# Side-chain changes in a minibinder against Replication factor A protein 3

The target is Replication factor A protein 3 from Sphaeropleales, possibly a single domain of it.

Target sequence: MNVDQPTPRVGFPQLKNYIGKTVIFVGKVETLQGQQVQMSAPDGSRVTIQAGNSTFDTQFAEVTGTVVDPMTIREESHVEFGEKFDLNLYNEFLKLSNGQYAELFYPAGFA

Starting binder sequence: MSKKTKKKIKKVILKLFKLQLEAYLEAGATKKELKKISKQFFNNIKNFDELRDALKEEMEKILKKALKQ

Predicted structure:
Amino acid sequence: MNVDQPTPRVGFPQLKNYIGKTVIFVGKVETLQGQQVQMSAPDGSRVTIQAGNSTFDTQFAEVTGTVVDPMTIREESHVEFGEKFDLNLYNEFLKLSNGQYAELFYPAGFA
Amino acid sequence: MSKKTKKKIKKVILKLFKLQLEAYLEAGATKKELKKISKQFFNNIKNFDELRDALKEEMEKILKKALKQ
Repeated sequence: MNVDQPTPRVGFPQLKNYIGKTVIFVGKVETLQGQQVQMSAPDGSRVTIQAGNSTFDTQFAEVTGTVVDPMTIREESHVEFGEKFDLNLYNEFLKLSNGQYAELFYPAGFA
Repeated sequence: MSKKTKKKIKKVILKLFKLQLEAYLEAGATKKELKKISKQFFNNIKNFDELRDALKEEMEKILKKALKQ
């Protein structure tokens, strides 16, 4: 068990590459609908969170969960980030960390 | 990496690092949790000591605030 290996932080474009894997996703809560939560990803795309009985009480949240399909994450836990969070800045980080400079944030060959 | 590219990367990453650590602190993150999150940003940095050092320094500032001295 690799308890020290970082969990990848991803946006919408990366979800298709992580089906079945645990990721960290940060976004804005848009709609609460029973046991599902619709969130806006940092790039503006919509992602469905299968939240079960978990509640989302602030506009921004960080979700740790398993990717079920290219648009859906099954939540394992989340952290409430409050009513302000700079998703545009977070998207710039995602471009760097999932692109040319990924090795600054993840071990070589990770993902 | 060019000097201009290094400066841009450092600026963006440090700004985000501050944003995320402050968000975690407001959400009630423990010192242990903040250190773990911080490792994601600096443990694999190679050939960019300035960025790694800046991230460690910022982590320590935030941890100091969390302890209230």

All structures here are predictions, and every shift in binding is a computational model's judgment of them, with nothing measured.

## Variant 1: p.Asn44Asp

Asn44, in the binder's second helix, rests against target Tyr106 and Pro107. Aspartate keeps its shape but adds a negative charge.

The variant is predicted to bind worse, so the starting design remains the parent sequence. No reliable pose emerges, leaving the new contacts unknown. The site may disfavor the charge or miss the amide's hydrogen-bond donor.

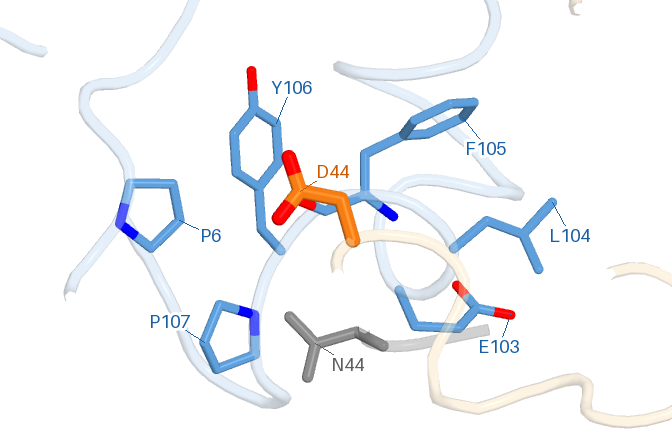
The p.Asn44Asp variant is laid onto the earlier pose, with the old side chain gray, the new one orange, and target residues including Pro6, Tyr106 and Pro107 blue. The close-ups each come from a single predicted structure, whose polar contacts are dashed; the discussion ignores those that don't recur across predictions.

## Variant 2: p.Leu16Asp + p.Gln20Asn + p.Tyr24Lys

These changes lie along the binder's first helix. Leu16 meets target Leu89, Tyr90 and Phe93, and Gln20 also touches that tyrosine. Binder Tyr24 hydrogen-bonds to target Arg9 and Glu62 while lying against Glu62, Val79 and Phe81.

The modelled interaction gets much weaker, and the changes are dropped. The binder cannot be placed with confidence. Putting charges against largely nonpolar surfaces is a plausible cost, but no single change can be blamed.

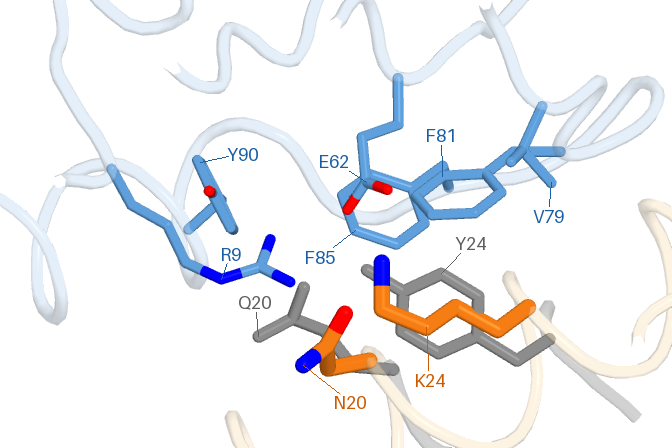
The p.Tyr24Lys and p.Gln20Asn changes are overlaid on the earlier pose near target Arg9, Glu62, Phe81 and Tyr90.

## Variant 3: p.Tyr24Arg

Binder Tyr24 now changes alone. Arginine replaces the side chain that bonds to target Arg9 and Glu62 and covers Val79 and Phe81.

Predicted binding is greatly reduced, and tyrosine stays. With no dependable pose, the reason is an inference: arginine might pair with target Glu62, but it removes an aromatic ring and brings positive charge near target Arg9.

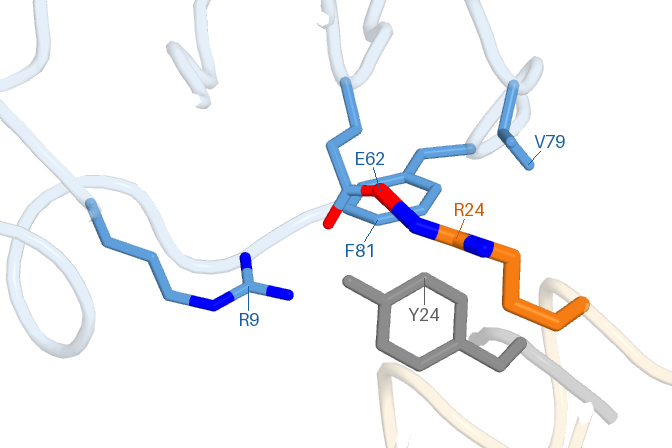
The p.Tyr24Arg change appears with target Arg9, Glu62, Val79 and Phe81.

## Variant 4: p.Met1Phe + p.Gln40Asp + p.Asn44Lys

At the binder's N-terminus, Met1 touches target Tyr101. In its second helix, Gln40 hydrogen-bonds to target Arg9, and Asn44 meets target Tyr106 and Pro107.

The combination is inferior by the score and is set aside. Its placement is too uncertain for contacts to explain the result. Both charges have now appeared at binder position 44, but lysine's effect cannot be separated from the accompanying changes.

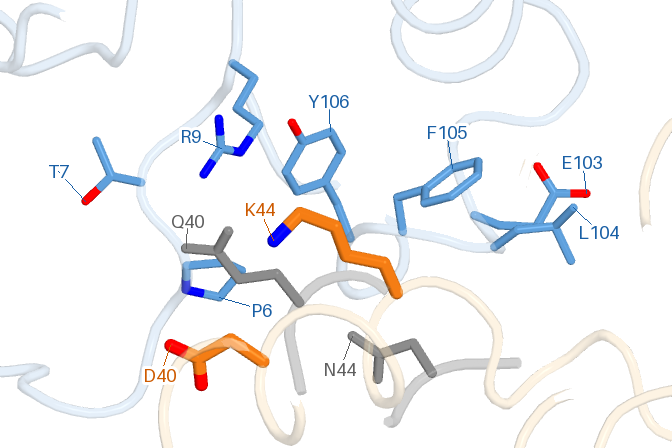
The p.Asn44Lys and p.Gln40Asp changes are superimposed on the earlier pose beside target Pro6, Arg9 and Tyr106.

## Variant 5: p.Ile13Val

Ile13, in the binder's first helix, sits against target Phe93 and Phe105. Valine is similarly branched and one carbon smaller.

This change is predicted to improve binding and enters the parent sequence. Val13 keeps the contact with target Phe105 and gives up Phe93. A smaller side chain may fit more comfortably beside these rings, although the contacts alone do not explain the gain.

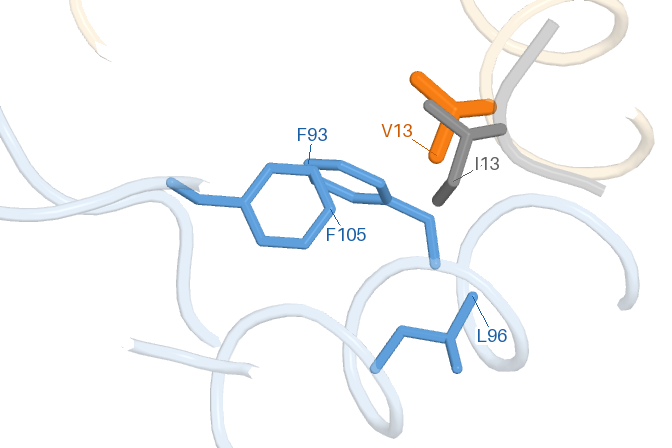
The p.Ile13Val change is shown beside target Phe93, Leu96 and Phe105.

## Variant 6: p.Tyr24Arg

The arginine change returns in a binder carrying Val13. Here Tyr24 still bonds to target Arg9 and Glu62 and lies over Val79 and Phe81.

The modelled interaction gets weaker, so the parent sequence keeps tyrosine. This time the contacts can be read: Arg24 reaches target Val79 and Phe81 but lacks tyrosine's hydrogen bonds. Binder Gln20 picks up a bond to target Glu62, apparently too little to compensate.

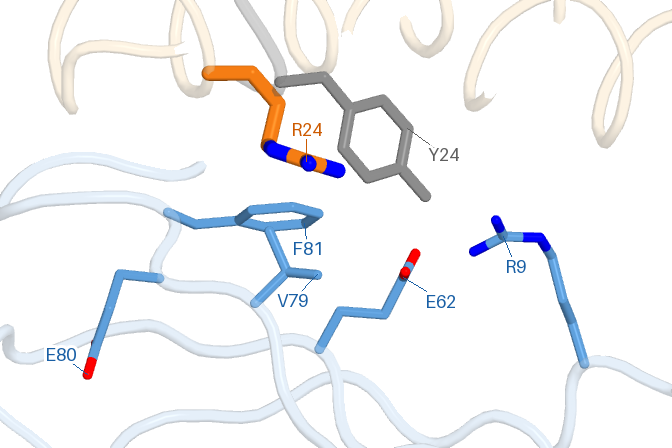
The p.Tyr24Arg change is drawn among target Arg9, Glu62, Val79, Glu80 and Phe81.

## Variant 7: p.Lys15Arg + p.Gln20Leu + p.Ala23His

In the first helix of the parent sequence, Lys15 leans on target Leu89, Gln20 now on target Phe85, and Ala23 on target Phe81.

The variant is predicted to bind better, and all three changes carry forward. Arg15 stays against target Leu89. Leu20 and His23 each meet target Phe81 and Phe85, and the histidine also hydrogen-bonds to the backbone of target Lys84. Binder Leu16 loses touch with target Leu89. Fuller coverage of the phenylalanines probably helps, but the credit belongs to the set.

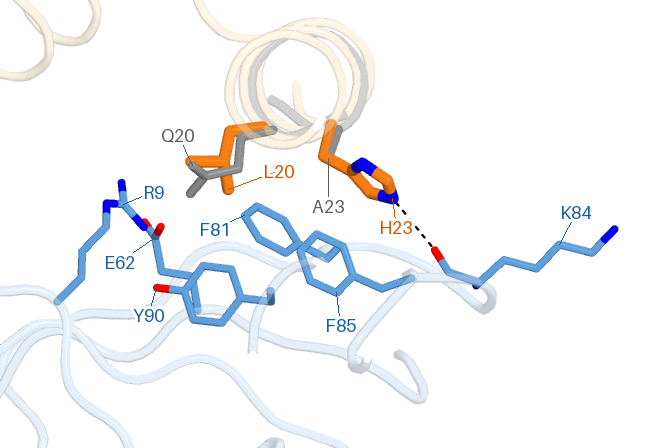
The p.Gln20Leu and p.Ala23His changes appear with target residues including Phe81, Lys84 and Phe85.

## Variant 8: p.Phe48Val

Phe48 lies in the loop between the binder's second and third helices, touching target Leu104. Valine is a much smaller nonpolar replacement.

The modelled interaction gets stronger, and this variant becomes the parent sequence. Val48 still meets target Leu104, while binder Lys46 now rests on that leucine and forms a backbone-to-backbone hydrogen bond with it. Binder Leu19 gains target Leu89, whereas binder Met1, Ile9 and Leu20 lose target Tyr101, Leu104 and Phe85, respectively. Removing the ring may let the loop settle close enough for the main chains to pair.

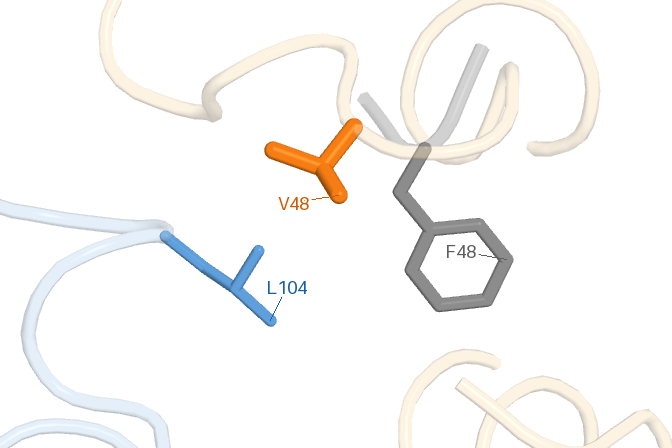
The p.Phe48Val change is shown next to target Leu104.

## Variant 9: p.Leu16Thr

Leu16, midway along the binder's first helix, contacts target Tyr90 and Phe93. Threonine is shorter and carries a hydroxyl.

Predicted binding is reduced, and leucine is retained. Thr16 touches the same rings, and among shifts elsewhere, binder Leu51 leaves target Leu104. Keeping the same neighbors need not mean fitting them equally well: threonine offers less nonpolar surface and is generally less comfortable in a helix.

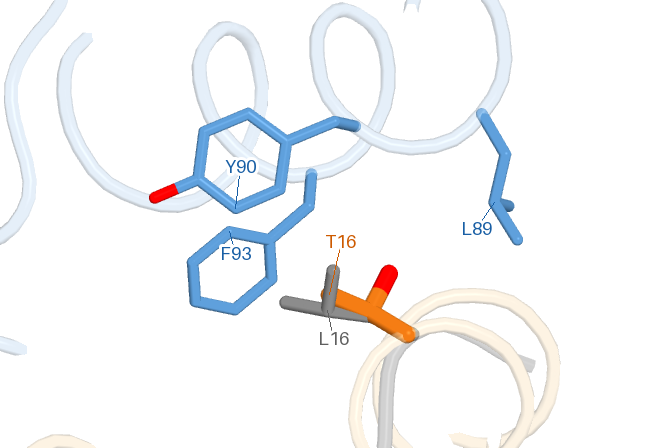
The p.Leu16Thr change is drawn with target Leu89, Tyr90 and Phe93.

## Variant 10: p.Leu51Glu

Leu51 reaches target Leu104 from the binder's third helix. Glutamate puts a carboxylate in its place.

The variant is predicted to bind far worse and is discarded. Glu51 finds no consistent partner on the target, and binder Lys46 stops packing against target Leu104. A charged group likely prefers water to this leucine, loosening the nonpolar cluster around it.

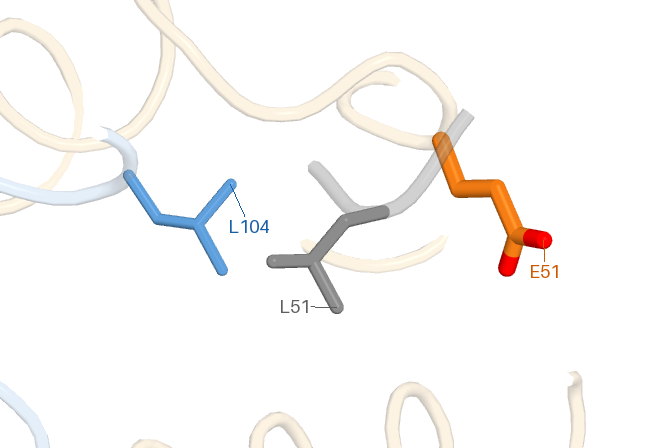
The p.Leu51Glu change appears alongside target Leu104.

## Variant 11: p.Asn44Asp

Aspartate is tried again in the binder's second helix, where Asn44 now rests on target Pro6.

The change is predicted to impair binding severely, so asparagine remains. Asp44 still touches the proline, and binder Asn47 gains a bond to the backbone of target Glu103, but binder Lys46 and Leu51 lose their packing against target Leu104. As aspartate also fared poorly in the starting design, its charge or missing donor is a likelier problem than its size.

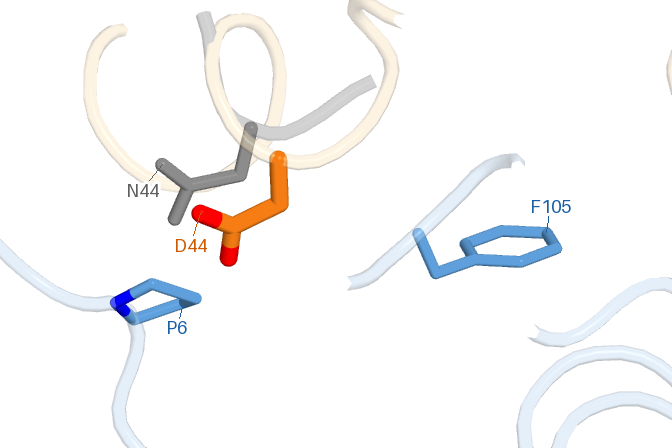
The p.Asn44Asp change is shown with target Pro6 and Phe105.

## Variant 12: p.Leu19Glu

Leu19, on the binder's first helix, lies among target Phe85, Asp86 and Leu89. The replacement is acidic.

This variant is inferior by the score and is not kept. Glu19 holds on to target Phe85 and hydrogen-bonds to the backbone of Asp86, but no longer reaches Leu89. The new bond probably cannot repay the lost nonpolar contact and the cost of placing a carboxylate near an acidic residue.

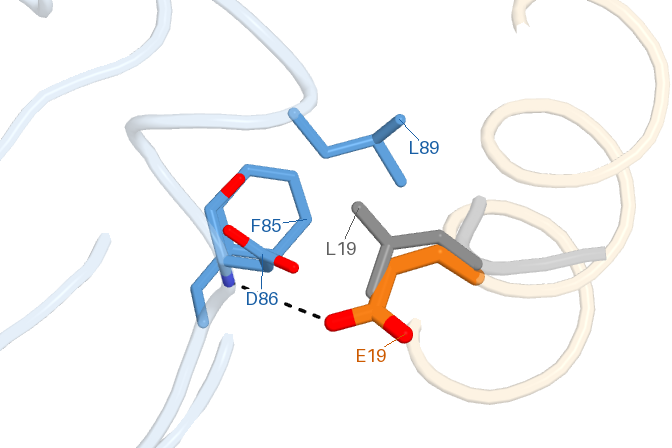
The p.Leu19Glu change is drawn beside target Phe85, Asp86 and Leu89.

## Variant 13: p.Lys46Phe

Phenylalanine replaces Lys46, the binder loop residue that both rests on target Leu104 and pairs with its backbone.

Predicted binding falls sharply, leaving the parent sequence as it is. Phe46 only grazes that leucine, the backbone bond disappears, and binder Leu51 disengages too. Although any side chain here leaves most backbone chemistry alike, a bulky ring may alter the loop shape that makes the bond possible.

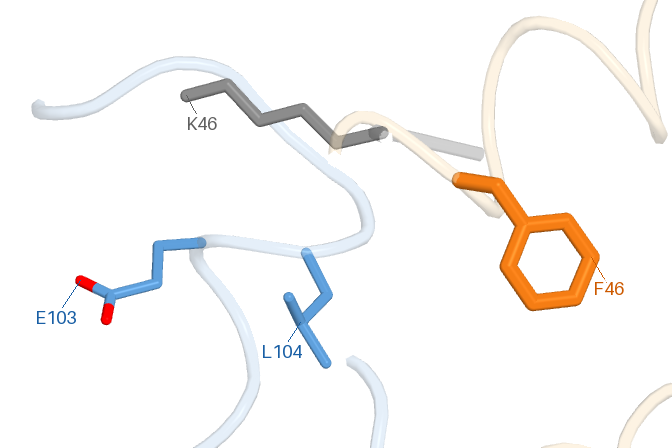
The p.Lys46Phe change appears near target Glu103 and Leu104.

## Variant 14: p.Val48Leu

In the same binder loop, Val48 contacts target Leu104. Leucine adds a carbon and branches farther from the backbone.

The modelled interaction gets much weaker, and valine stays. Leu48 still reaches the target leucine, but binder Lys46 and Leu51 no longer nestle against it. With both phenylalanine and leucine scoring below valine, larger side chains here may crowd out their neighbors.

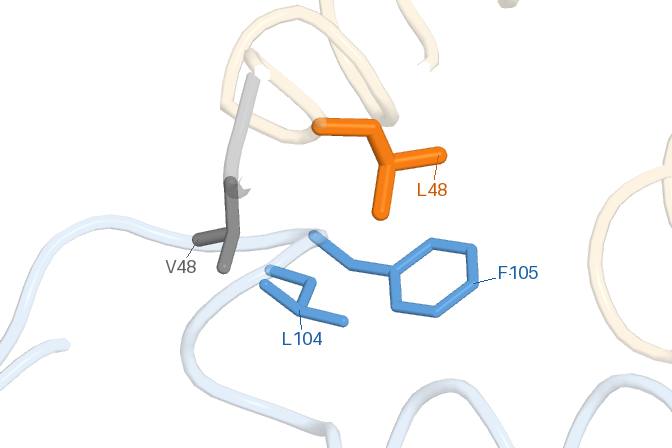
The p.Val48Leu change is shown near target Leu104 and Phe105, with the old binder laid onto the new pose.

## Variant 15: p.Tyr24Arg + p.Ala27Gln + p.Asn44Asp

Binder Tyr24 bonds to target Arg9 and Glu62 and covers Val79 and Phe81. A helical turn later, binder Ala27 brushes target Val79 and Glu80, while binder Asn44 sits on target Pro6.

The combination is predicted to bind much worse and is rejected. Arg24 forms a salt bridge with target Glu62 and keeps Val79, but loses Arg9 and Phe81. Binder Gln27 and Asp44 make only glancing contacts, and packing around target Leu104 thins. A salt bridge evidently does not rescue a set containing two changes already unfavorable on their own.

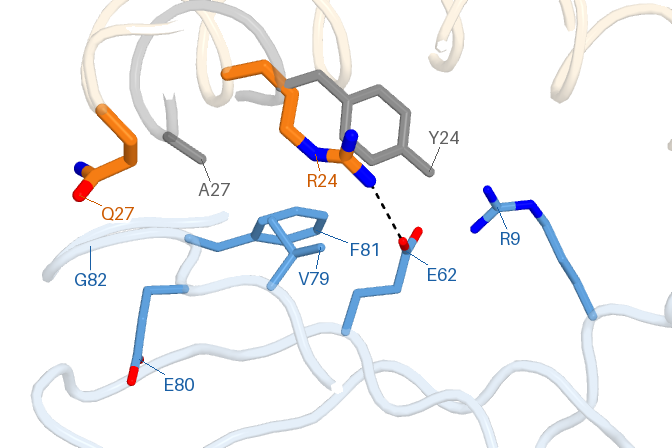
The p.Tyr24Arg and p.Ala27Gln changes appear with target residues including Arg9, Glu62, Val79 and Glu80.

## Variant 16: p.Thr5Ser

Thr5, early in the binder's first helix, lies against target Tyr101. Serine preserves the hydroxyl and removes the methyl group.

Predicted binding is greatly reduced, so threonine is kept. Ser5 hydrogen-bonds to the tyrosine in place of packing against it, and binder Lys46 and Leu51 lose their packing with target Leu104. The methyl may help seat this end of the helix, though the local contacts hardly explain so large an effect.

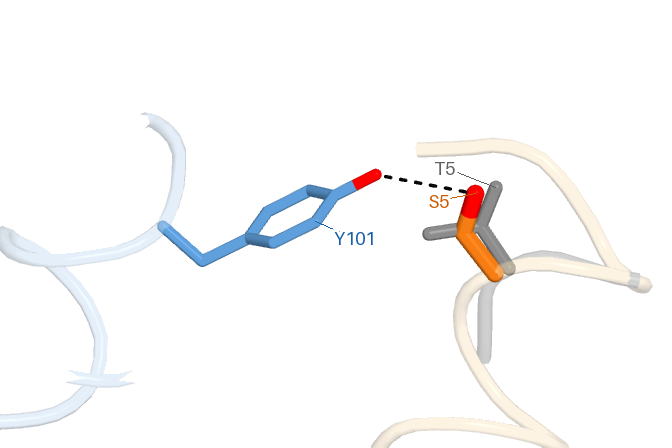
The p.Thr5Ser change is drawn next to target Tyr101.

## Variant 17: p.Tyr24Val

A small nonpolar residue now replaces binder Tyr24, whose target partners are Arg9, Glu62, Val79 and Phe81.

The variant is far inferior by the score and goes no further. Val24 retains only target Phe81, and the binder shifts position. The backbone bond with target Leu104 passes from binder Lys46 to Val48, while binder Asn44 leaves target Pro6. Since neither valine nor arginine substitutes, the site seems to favor tyrosine's combination of ring and hydroxyl.

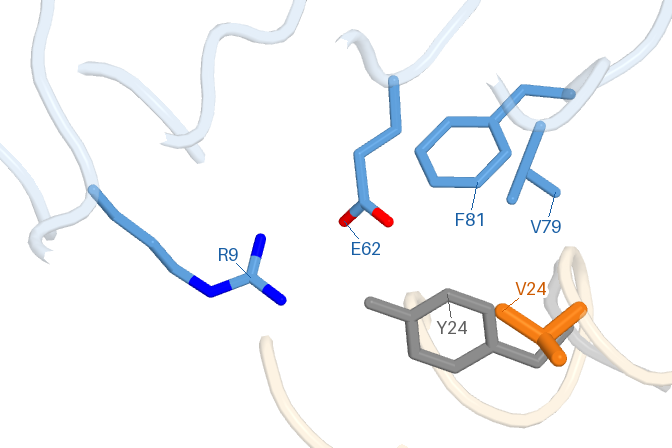
The p.Tyr24Val change is shown among target Arg9, Glu62, Val79 and Phe81.

## Variant 18: p.Leu19Asn

Binder Leu19, in contact with target Phe85, Asp86 and Leu89, becomes a polar but uncharged asparagine.

The change is predicted to impair binding and is not adopted. Asn19 merely skims those residues, and binder His23 moves its hydrogen bond from the backbone of target Phe81 to that of Lys84. Together with the glutamate result, this suggests that losing nonpolar surface matters here even without added charge.

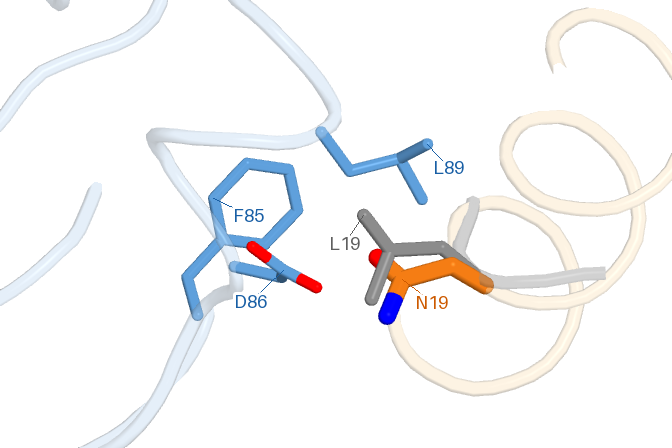
The p.Leu19Asn change appears beside target Phe85, Asp86 and Leu89.

## The final design and what the target favors

The best design is variant 8, carrying p.Ile13Val + p.Lys15Arg + p.Gln20Leu + p.Ala23His + p.Phe48Val. It is predicted to bind far better than the starting design, and its interface is modelled with confidence.

Final binder sequence: MSKKTKKKIKKVVLRLFKLLLEHYLEAGATKKELKKISKQFFNNIKNVDELRDALKEEMEKILKKALKQ

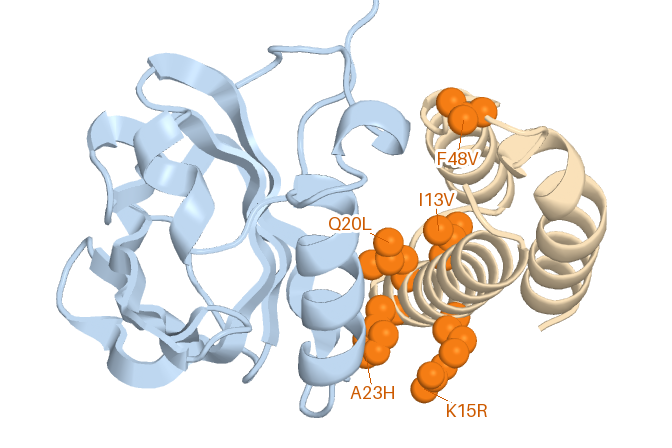
The whole final complex shows the target in pale blue and the binder in pale orange, with side chains that differ from the start as orange spheres.

The predictions favor a first helix with a mostly nonpolar face. Binder Leu16 suits target Tyr90 and Phe93, and binder Leu19 suits target Phe85 and Leu89. At binder position 13, valine is preferred to isoleucine beside target Phe105, and at position 5, threonine to serine beside target Tyr101. Binder Arg15, Leu20 and His23 are supported as a group. Binder position 24 favors tyrosine, which can cover target Val79 and Phe81 while hydrogen-bonding to Arg9 and Glu62.

The predictions also favor a close fit around target Leu104, supplied by the binder's Lys46 with its backbone bond, a compact Val48 and a nonpolar Leu51. Nearby, binder position 44 does better with asparagine than aspartate. Packing around this target leucine thins in many lower-scoring variants, even after distant changes, so it is worth checking wherever a change is made.

By these predictions, the things to avoid are polar or charged replacements for the binder's leucines at 16, 19 and 51, negative charge at 44, phenylalanine at 46, extra bulk at 48, and giving up a well-fitted side chain for a new hydrogen bond or salt bridge.